User: The target is V-type proton ATPase subunit E from Acidiplasma: MSLESILNEIDRSREDEIQKINQYYEEQIKNVREACNKKIKELQEYYALKQKDDSKLIIKQYEDQIKIQIKQIIDNKKKEIINSALDKAKSYITSLNKSSRYPELLEIMVDTSIKKLGKDIIVECSESDMEKIKAMNKVNPKNVEANSGIKSGIIAYSPDRLKMLDLTLNTIFKEISDDILAYFYENVK

The starting minibinder is: SDREERRKAFIRLFGARLVEEIRKGDASEEQKRAAESALATIESTDDPKIMYGNLFTLVLIFGARSQ

Folding the sequences together gives this model.
């Protein structure tokens, strides 16, 4: 066996060992690269889904805010229309005393006053209503007094004037207006 | 109660007055029919909530006219 042949065999064995080491580290690098790529892909999918879910939540919140604002605008406009209509209608209260149903309302007012304040009430009314109230024969005619500040309806007092009941049509109209507004608030979508 | 009876009488009086003004105005034929129906309901019912609902309709029709 020649010296050259021995040296060639040593070189081949060293090359084989180097190749084994290189293959081992190449496989380890490949495994690390695959693990990194898998983790990157997982993180990309996680944040893509999270962005989608966060966007849906934000859009939902704005949609809900817009619905509330639209409802408020519509409700405010309805209130304006109702209040404007009630203000226009207020001018017709003074003409209600000319209606054929007005004597019926006056009688209810007098009956209510007697029930609340007793038989010996004092009734204030308009000059034009004086004879209507006296003709009912429910109150002492001496206790029926004119008040130029009353256009329609009555103000009733107890005999000692310590109790008062305001049944003027302006006061009743204000009460009905408040009830209409309360009905609106309870029945608005 | 006495309070409820006087309110009903006032609502019927006021409703009739509003319909008179609606008839005179520029309301559409549909609005005039709705006003007449609302008044008929006010006059035929004893339920305060139904009366307020129909009076609300009359107030809206009345307020929508140009006068």
């Amino acid at each position: 066996m020649s010296l050259e042949s021995i040296l060639n065999e040593i070189d081949r064995s060293r090359e084989d060992e180097i190749q084994k080491i290189n293959q081992y580290y190449e496989e380890q690098i490949k495994n690390v690269r695959e693990a990194c790529n898998k983790k990157i892909k997982e993180l990309q999918e996680y944040y893509a889904l999270k962005q989608k879910d966060d966007s849906k939540l934000i859009i939902k919140q704005y949609e809900d805010q817009i619905k509330i604002q639209i409802k408020q605008i519509i409700d405010n406009k309805k209130k304006e229309i109702i209040n404007s209509a009630l203000d226009k209608a207020k001018s017709y209260i003074t003409s209600l005393n000319k209606s054929s149903r007005y004597p019926e309302l006056l009688e209810i007012m007098v009956d209510t006053s007697i029930k609340k304040l007793g038989k010996d009430i004092i009734v204030e009314c308009s000059e034009s209503d004086m004879e209507k109230i006296k003709a009912m024969n429910k109150v002492n005619p001496k206790n029926v007094e004119a008040n130029s500040g009353i256009k329609s309806g009555i103000i009733a007092y107890s005999p000692d004037r310590l109790k008062m009941l305001d049944l003027t049509l302006n006061t009743i109209f204000k009460e009905i207006s408040d009830d209409i507004l309360a009905y609106f608030y309870e029945n608005v979508k | 109660s006495d309070r409820e009876e006087r309110r009903k009488a006032f609502i019927r009086l006021f409703g009739a007055r509003l319909v008179e003004e609606i008839r005179k105005g520029d309301a559409s034929e549909e609005q005039k029919r709705a006003a007449e129906s609302a008044l008929a309901t006010i006059e035929s019912t004893d339920d305060p909530k139904i009366m307020y609902g129909n009076l609300f309709t009359l107030v809206l029709i009345f307020g929508a006219r140009s006068q």

Expert: All structures and binding effects discussed here are computed predictions, not laboratory measurements.

User: In the binder's first helix, Leu13 touches target Leu96 and Arg101, and Phe14 touches target Ala89 and Phe173. Does Leu13 to Asp with Phe14 to Tyr affect binding at all?

Expert: Yes, it weakens predicted binding, so the start remains the parent. The variant cannot be placed reliably, perhaps because it brings polar groups to a largely hydrophobic surface.

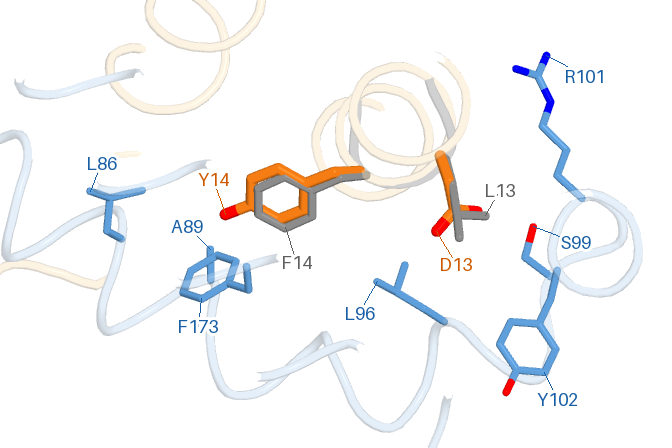
Leu13 to Asp and Phe14 to Tyr, overlaid on the parent's pose (old side chains gray, new orange), near target Ala89, Leu96, Arg101 and Phe173 (blue). Here and below, any dashes link polar atoms that lie close in one sampled model; only those that persist from model to model count as bonds in the text.

User: Binder Phe10 nestles among target Leu96, Leu169, Ile172, Phe173 and Ile176, while Leu18 grazes target Ala89. Rate Phe10 to Leu with Leu18 to Arg: helps, hurts, or neutral?

Expert: It hurts badly in the prediction, leaving no dependable pose. Leucine may underfill the pocket, or arginine may bury a charge.

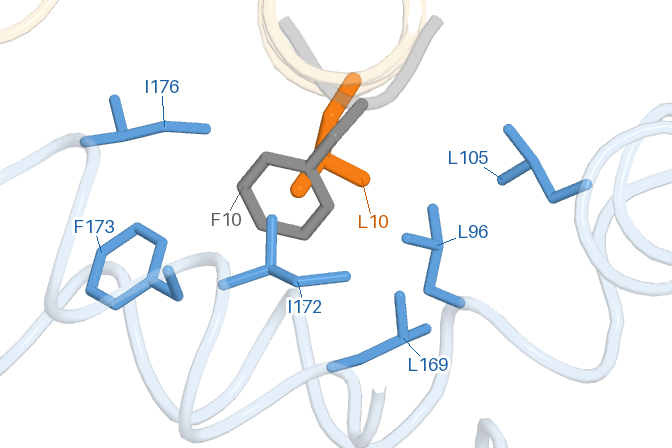
Phe10 to Leu, among target Leu96, Leu169, Ile172, Phe173 and Ile176.

User: Binder Ile11 touches target Ile176, and third-helix Phe56 touches target Ile82, Tyr183 and Phe184. Does Ile11 to Ser with Phe56 to Leu make a better or worse binder?

Expert: A better one, as modelled, and it becomes the parent. Ser11 only brushes target Ile176, Leu56 trades target Phe184 for Ile180, and binder Leu60 and Arg65 gain contacts. Smaller side chains may let the helices settle better.

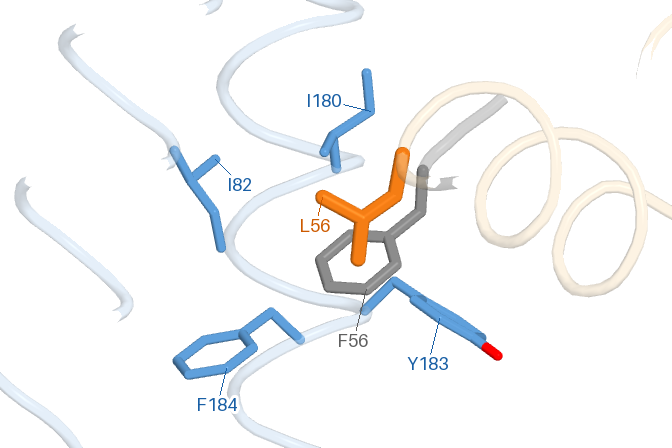
Phe56 to Leu, beside target Ile82, Ile180, Tyr183 and Phe184.

User: Binder Phe14 now meets target Ala89, Leu96 and Phe173, and Gly63's backbone hydrogen-bonds to target Lys88. Does Phe14 to Leu with Gly63 to Ala do anything?

Expert: Not really; it is predicted neutral, so the parent stays. Leu14 loses target Ala89 while Ala63 reaches target Ala85, so gains and losses may cancel.

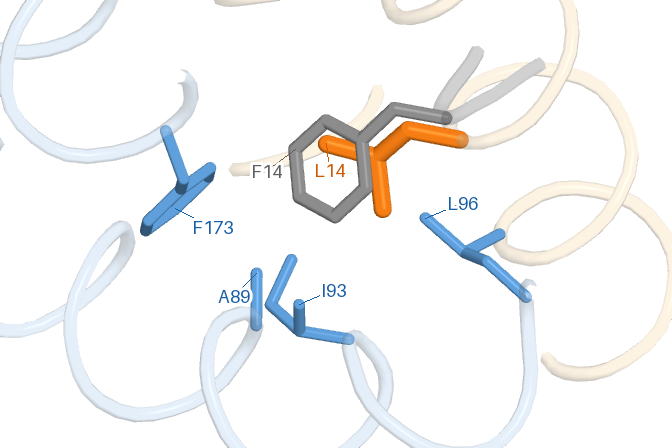
Phe14 to Leu, near target Ala89, Ile93, Leu96 and Phe173.

User: Binder Arg7 forms salt bridges with target Glu175 and Asp179. Binder Arg17 lies against target Tyr92 and Leu96 and hydrogen-bonds to Ser95. How do you rate Arg7 to Trp with Arg17 to Gln?

Expert: It hurts predicted binding. Trp7 hydrogen-bonds to target Asp179 but cannot form salt bridges, and Gln17 keeps only target Leu96. Either arginine's charge and reach could matter.

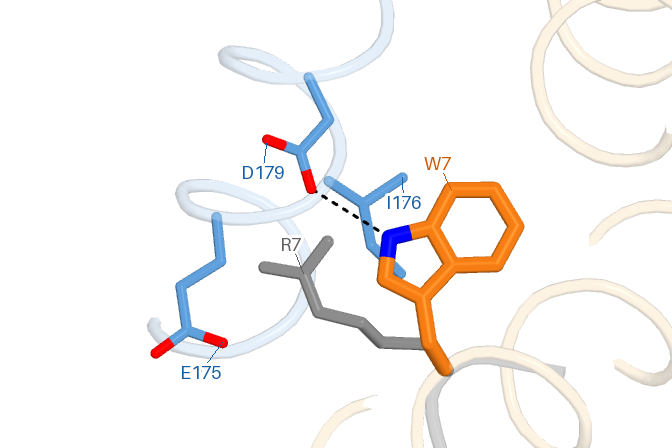
Arg7 to Trp, beside target Glu175, Ile176 and Asp179.

User: Binder Tyr52 touches target Ile176 and hydrogen-bonds to Asp179. Is the binder better or worse with Tyr52 to Lys plus Gly63 to Asp, next to target Lys88?

Expert: Neither; it is expected to stay comparable. Lys52 rests against target Asp179 and Tyr183, and a salt bridge from Asp63 to target Lys88 may offset the lost hydrogen bonds.

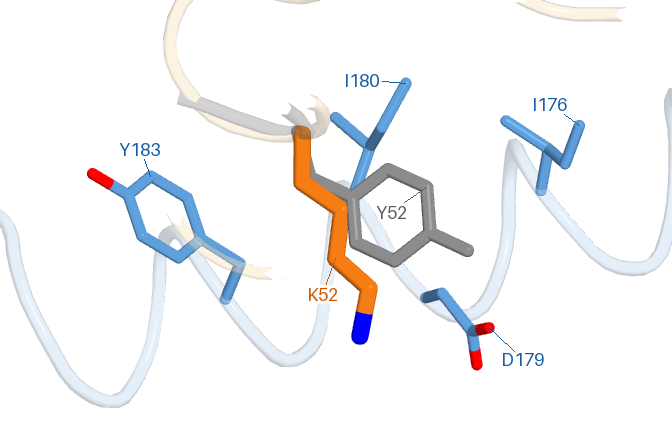
Tyr52 to Lys, near target Ile176, Asp179 and Tyr183.

User: Binder Ser11 skims target Ile176, and terminal Gln67 skims target Lys88. Does Ser11 to Tyr with Gln67 to Glu change binding?

Expert: Yes, it greatly weakens computed binding. Tyr11 leans on target Ile176, which binder Arg7 and Tyr52 no longer touch, and Glu67 has no lasting contact. The ring may crowd out its neighbours.

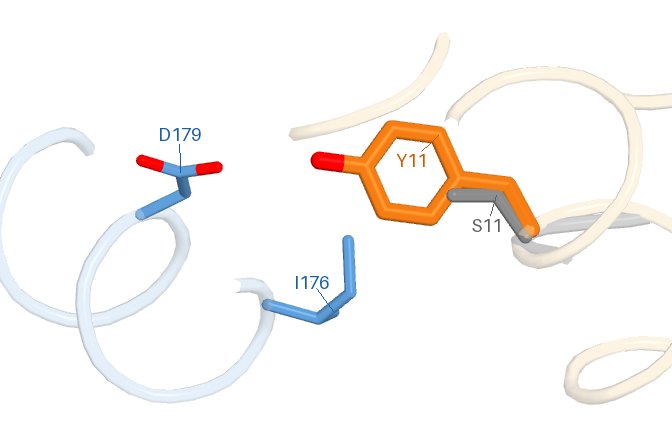
Ser11 to Tyr, beside target Ile176 and Asp179.

User: In the binder's second helix, Glu43 forms a salt bridge with target Arg101. Does Glu43 to Thr, with Gln67 to Thr at the loosely engaged tail, help or hurt?

Expert: It is neutral in the prediction. Thr67 still grazes target Lys88, and Thr43 loses the salt bridge, which therefore seems dispensable.

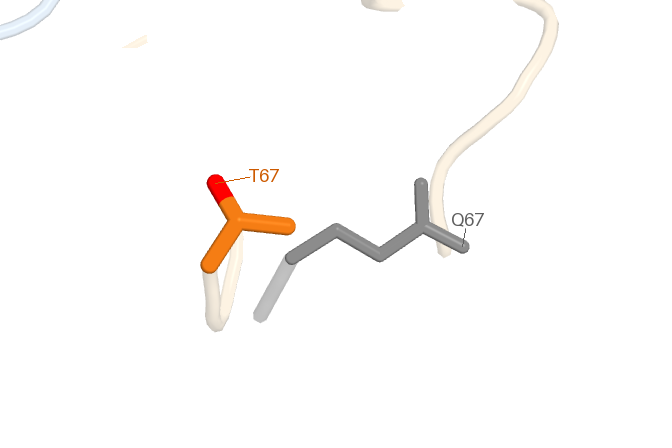
Gln67 to Thr, with no target residue close enough to draw.

User: Back at target Ala89, Leu96 and Phe173, would Phe14 to Trp make a better or worse binder, paired with Gly63 to Glu beside target Lys88?

Expert: A worse one, by prediction. Trp14 exchanges target Leu96 for Ile180, and Glu63 pairs with target Lys88. Asp63 makes that same bridge in a neutral variant, so tryptophan's bulk is the likelier cause.

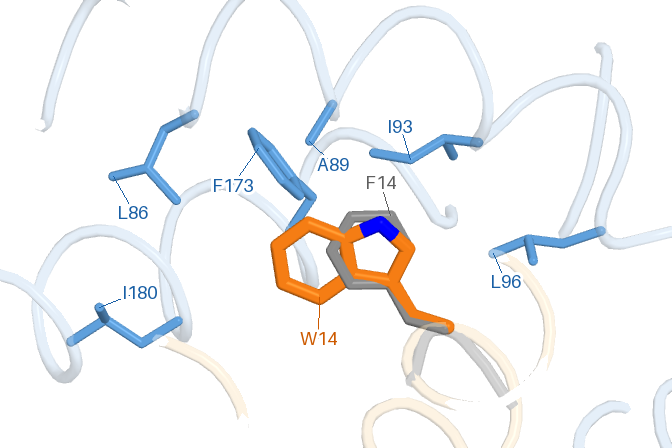
Phe14 to Trp, among target Ala89, Leu96, Phe173 and Ile180.

User: Binder Phe62 covers target Lys88, Ala89 and Tyr92, while Arg17 holds target Tyr92, Ser95 and Leu96. Does Arg17 to Lys with Phe62 to Tyr have any effect?

Expert: Yes, modelled binding is much weaker. Tyr62 keeps its contacts and adds a hydrogen bond to target Tyr92, but Lys17 retains only target Leu96. Losing arginine's interactions or burying a hydroxyl could be costly.

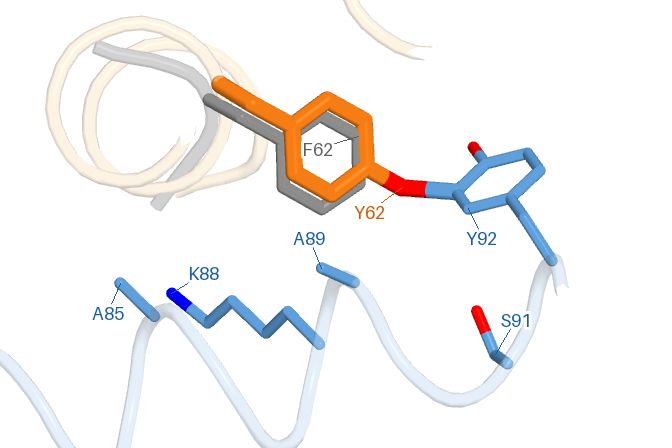
Phe62 to Tyr, near target Lys88, Ala89 and Tyr92.

User: Binder Glu5 brushes target Ile108, and Glu21 touches target Tyr92. Rate Glu5 to Ile with Glu21 to Val.

Expert: Neutral, as computed. Ile5 sits more firmly on target Ile108 and Val21 keeps target Tyr92, so extra hydrophobicity here apparently adds little.

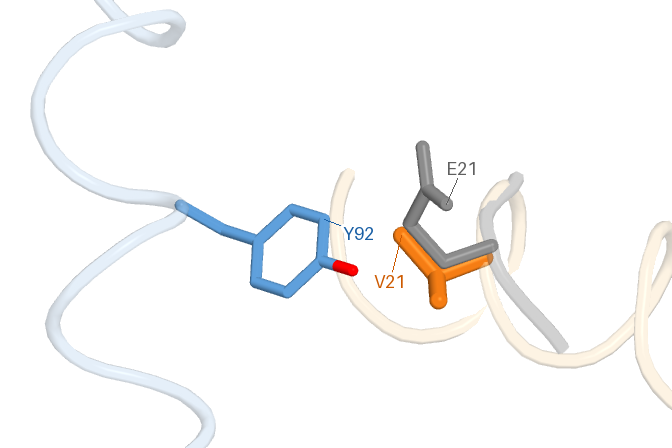
Glu21 to Val, beside target Tyr92.

User: Binder Arg65, in the tail, makes a backbone hydrogen bond to target Lys88, which binder Phe62 also touches. Is Phe62 to Ile with Arg65 to Met better or worse?

Expert: Far better in the prediction, and it becomes the parent. Ile62 keeps the ring's partners and adds a backbone hydrogen bond to target Lys88, while Met65 retains its own. Binder Leu18 settles against target Ala89 and Tyr92. A closer fit or less positive charge near target Lys88 could explain it.

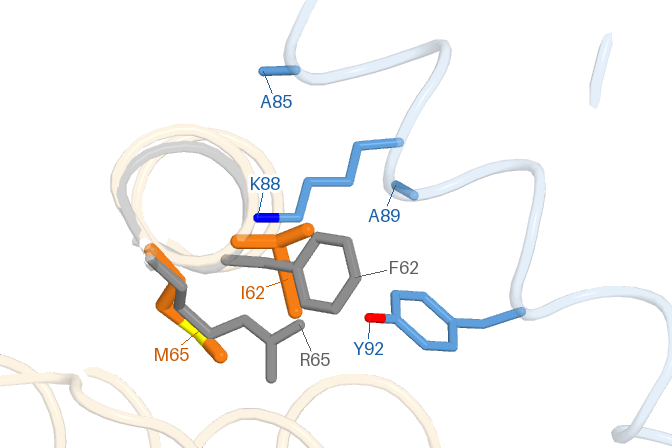
Phe62 to Ile and Arg65 to Met, near target Ala85, Lys88, Ala89 and Tyr92.

User: Binder Glu5 now rests on target Ile108, and Gly53 hardly reaches target Tyr183. Does Glu5 to Met with Gly53 to Met do anything?

Expert: Not really; predicted binding is similar. The methionines contact those same residues, but binder Phe10, Leu13 and Leu18 lose contacts, possibly cancelling any gain.

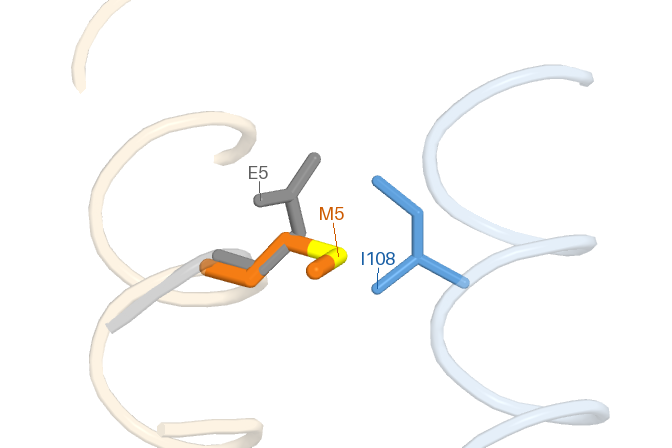
Glu5 to Met, beside target Ile108.

User: Binder Arg17 still bonds to target Ser95, and Glu43 to target Arg101. Arg17 to Leu with Glu43 to Ile: helps, hurts, or neutral?

Expert: It hurts, as modelled. Leu17 touches target Leu96 and Arg101 but loses Tyr92 and Ser95, and Ile43 disengages. Since the Thr43 variant tolerates losing the salt bridge, replacing Arg17 is the likelier cause.

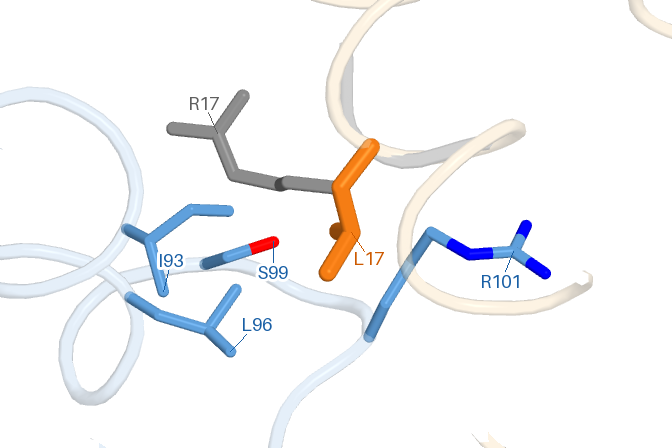
Arg17 to Leu, with the parent overlaid on the variant's pose, near target Leu96 and Arg101.

User: Binder Leu13 meets target Leu96, Ser99 and Tyr102, and Leu18 meets target Ala89 and Tyr92. Does Leu13 to Arg with Leu18 to Tyr give a better or worse binder?

Expert: A worse one is predicted. Arg13 shifts to target Leu105, and Tyr18 adds target Ile93. As with Asp13, charge may suit this patch poorly, though neither variant isolates it.

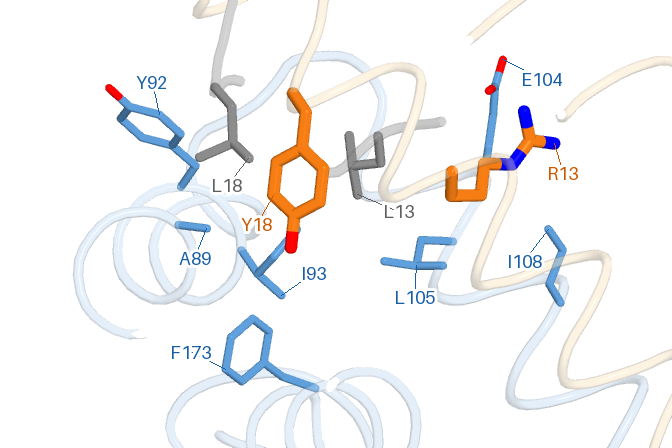
Leu13 to Arg and Leu18 to Tyr, near target Ala89, Tyr92, Ile93 and Leu105.

User: Binder Arg6 touches target Leu167, and Tyr52 touches target Ile176 and Asp179. Does Arg6 to Val with Tyr52 to Leu alter binding?

Expert: Yes, it strengthens predicted binding and is carried forward. Val6 tucks among target Ile108, Met109, Thr112, Leu167 and Ile172, while Leu52 meets target Asp179 and Ile180. Valine plausibly suits that nonpolar pocket better than arginine, although either substitution could contribute.

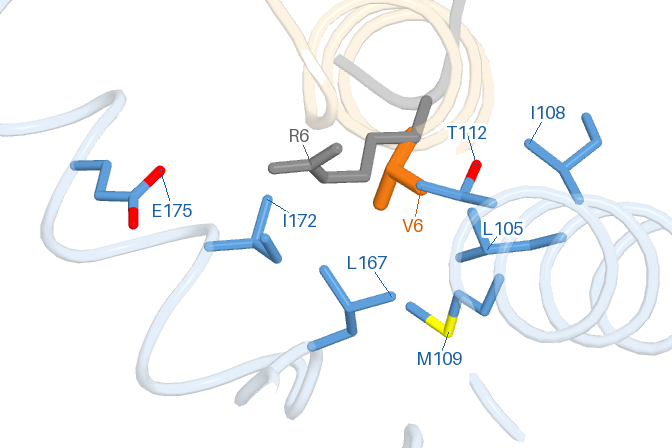
Arg6 to Val, among target Ile108, Met109, Thr112, Leu167 and Ile172.

User: Which design ranks best overall?

Expert: That variant, predicted to bind far better than the start. It carries Arg6 to Val, Ile11 to Ser, Tyr52 to Leu, Phe56 to Leu, Phe62 to Ile and Arg65 to Met: SDREEVRKAFSRLFGARLVEEIRKGDASEEQKRAAESALATIESTDDPKIMLGNLLTLVLIIGAMSQ

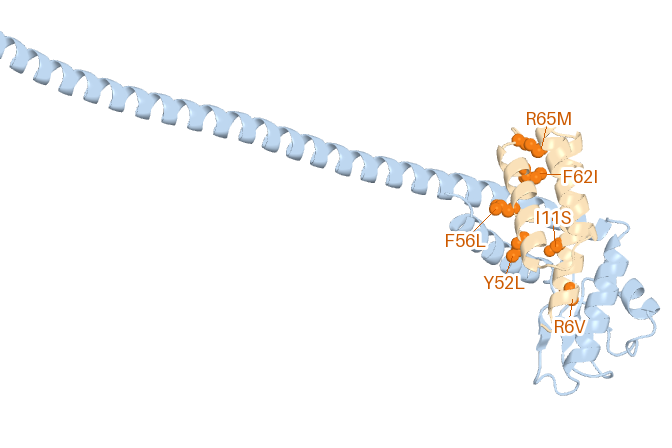
The final complex, target pale blue and binder pale orange, with side chains that differ from the start as orange spheres.

User: What does this target want from a binder?

Expert: The substitutions come in pairs, so individual preferences are inferences. On the binder's first helix, the predictions favor a hydrophobic face of compact Val6, aromatic Phe10, Leu13, Leu18, and phenylalanine or leucine at position 14. Arginines flank it, Arg7 reaching target Glu175 and Asp179, and Arg17 reaching target Tyr92 and Ser95. On the third helix, they favor medium aliphatic side chains over rings at positions 52, 56 and 62, with backbone hydrogen bonds from Ile62 and the tail's Met65 to target Lys88.

They argue against charge at binder positions 13 and 18, bulk at 11, shrinking Phe10, enlarging Phe14 and replacing Arg17.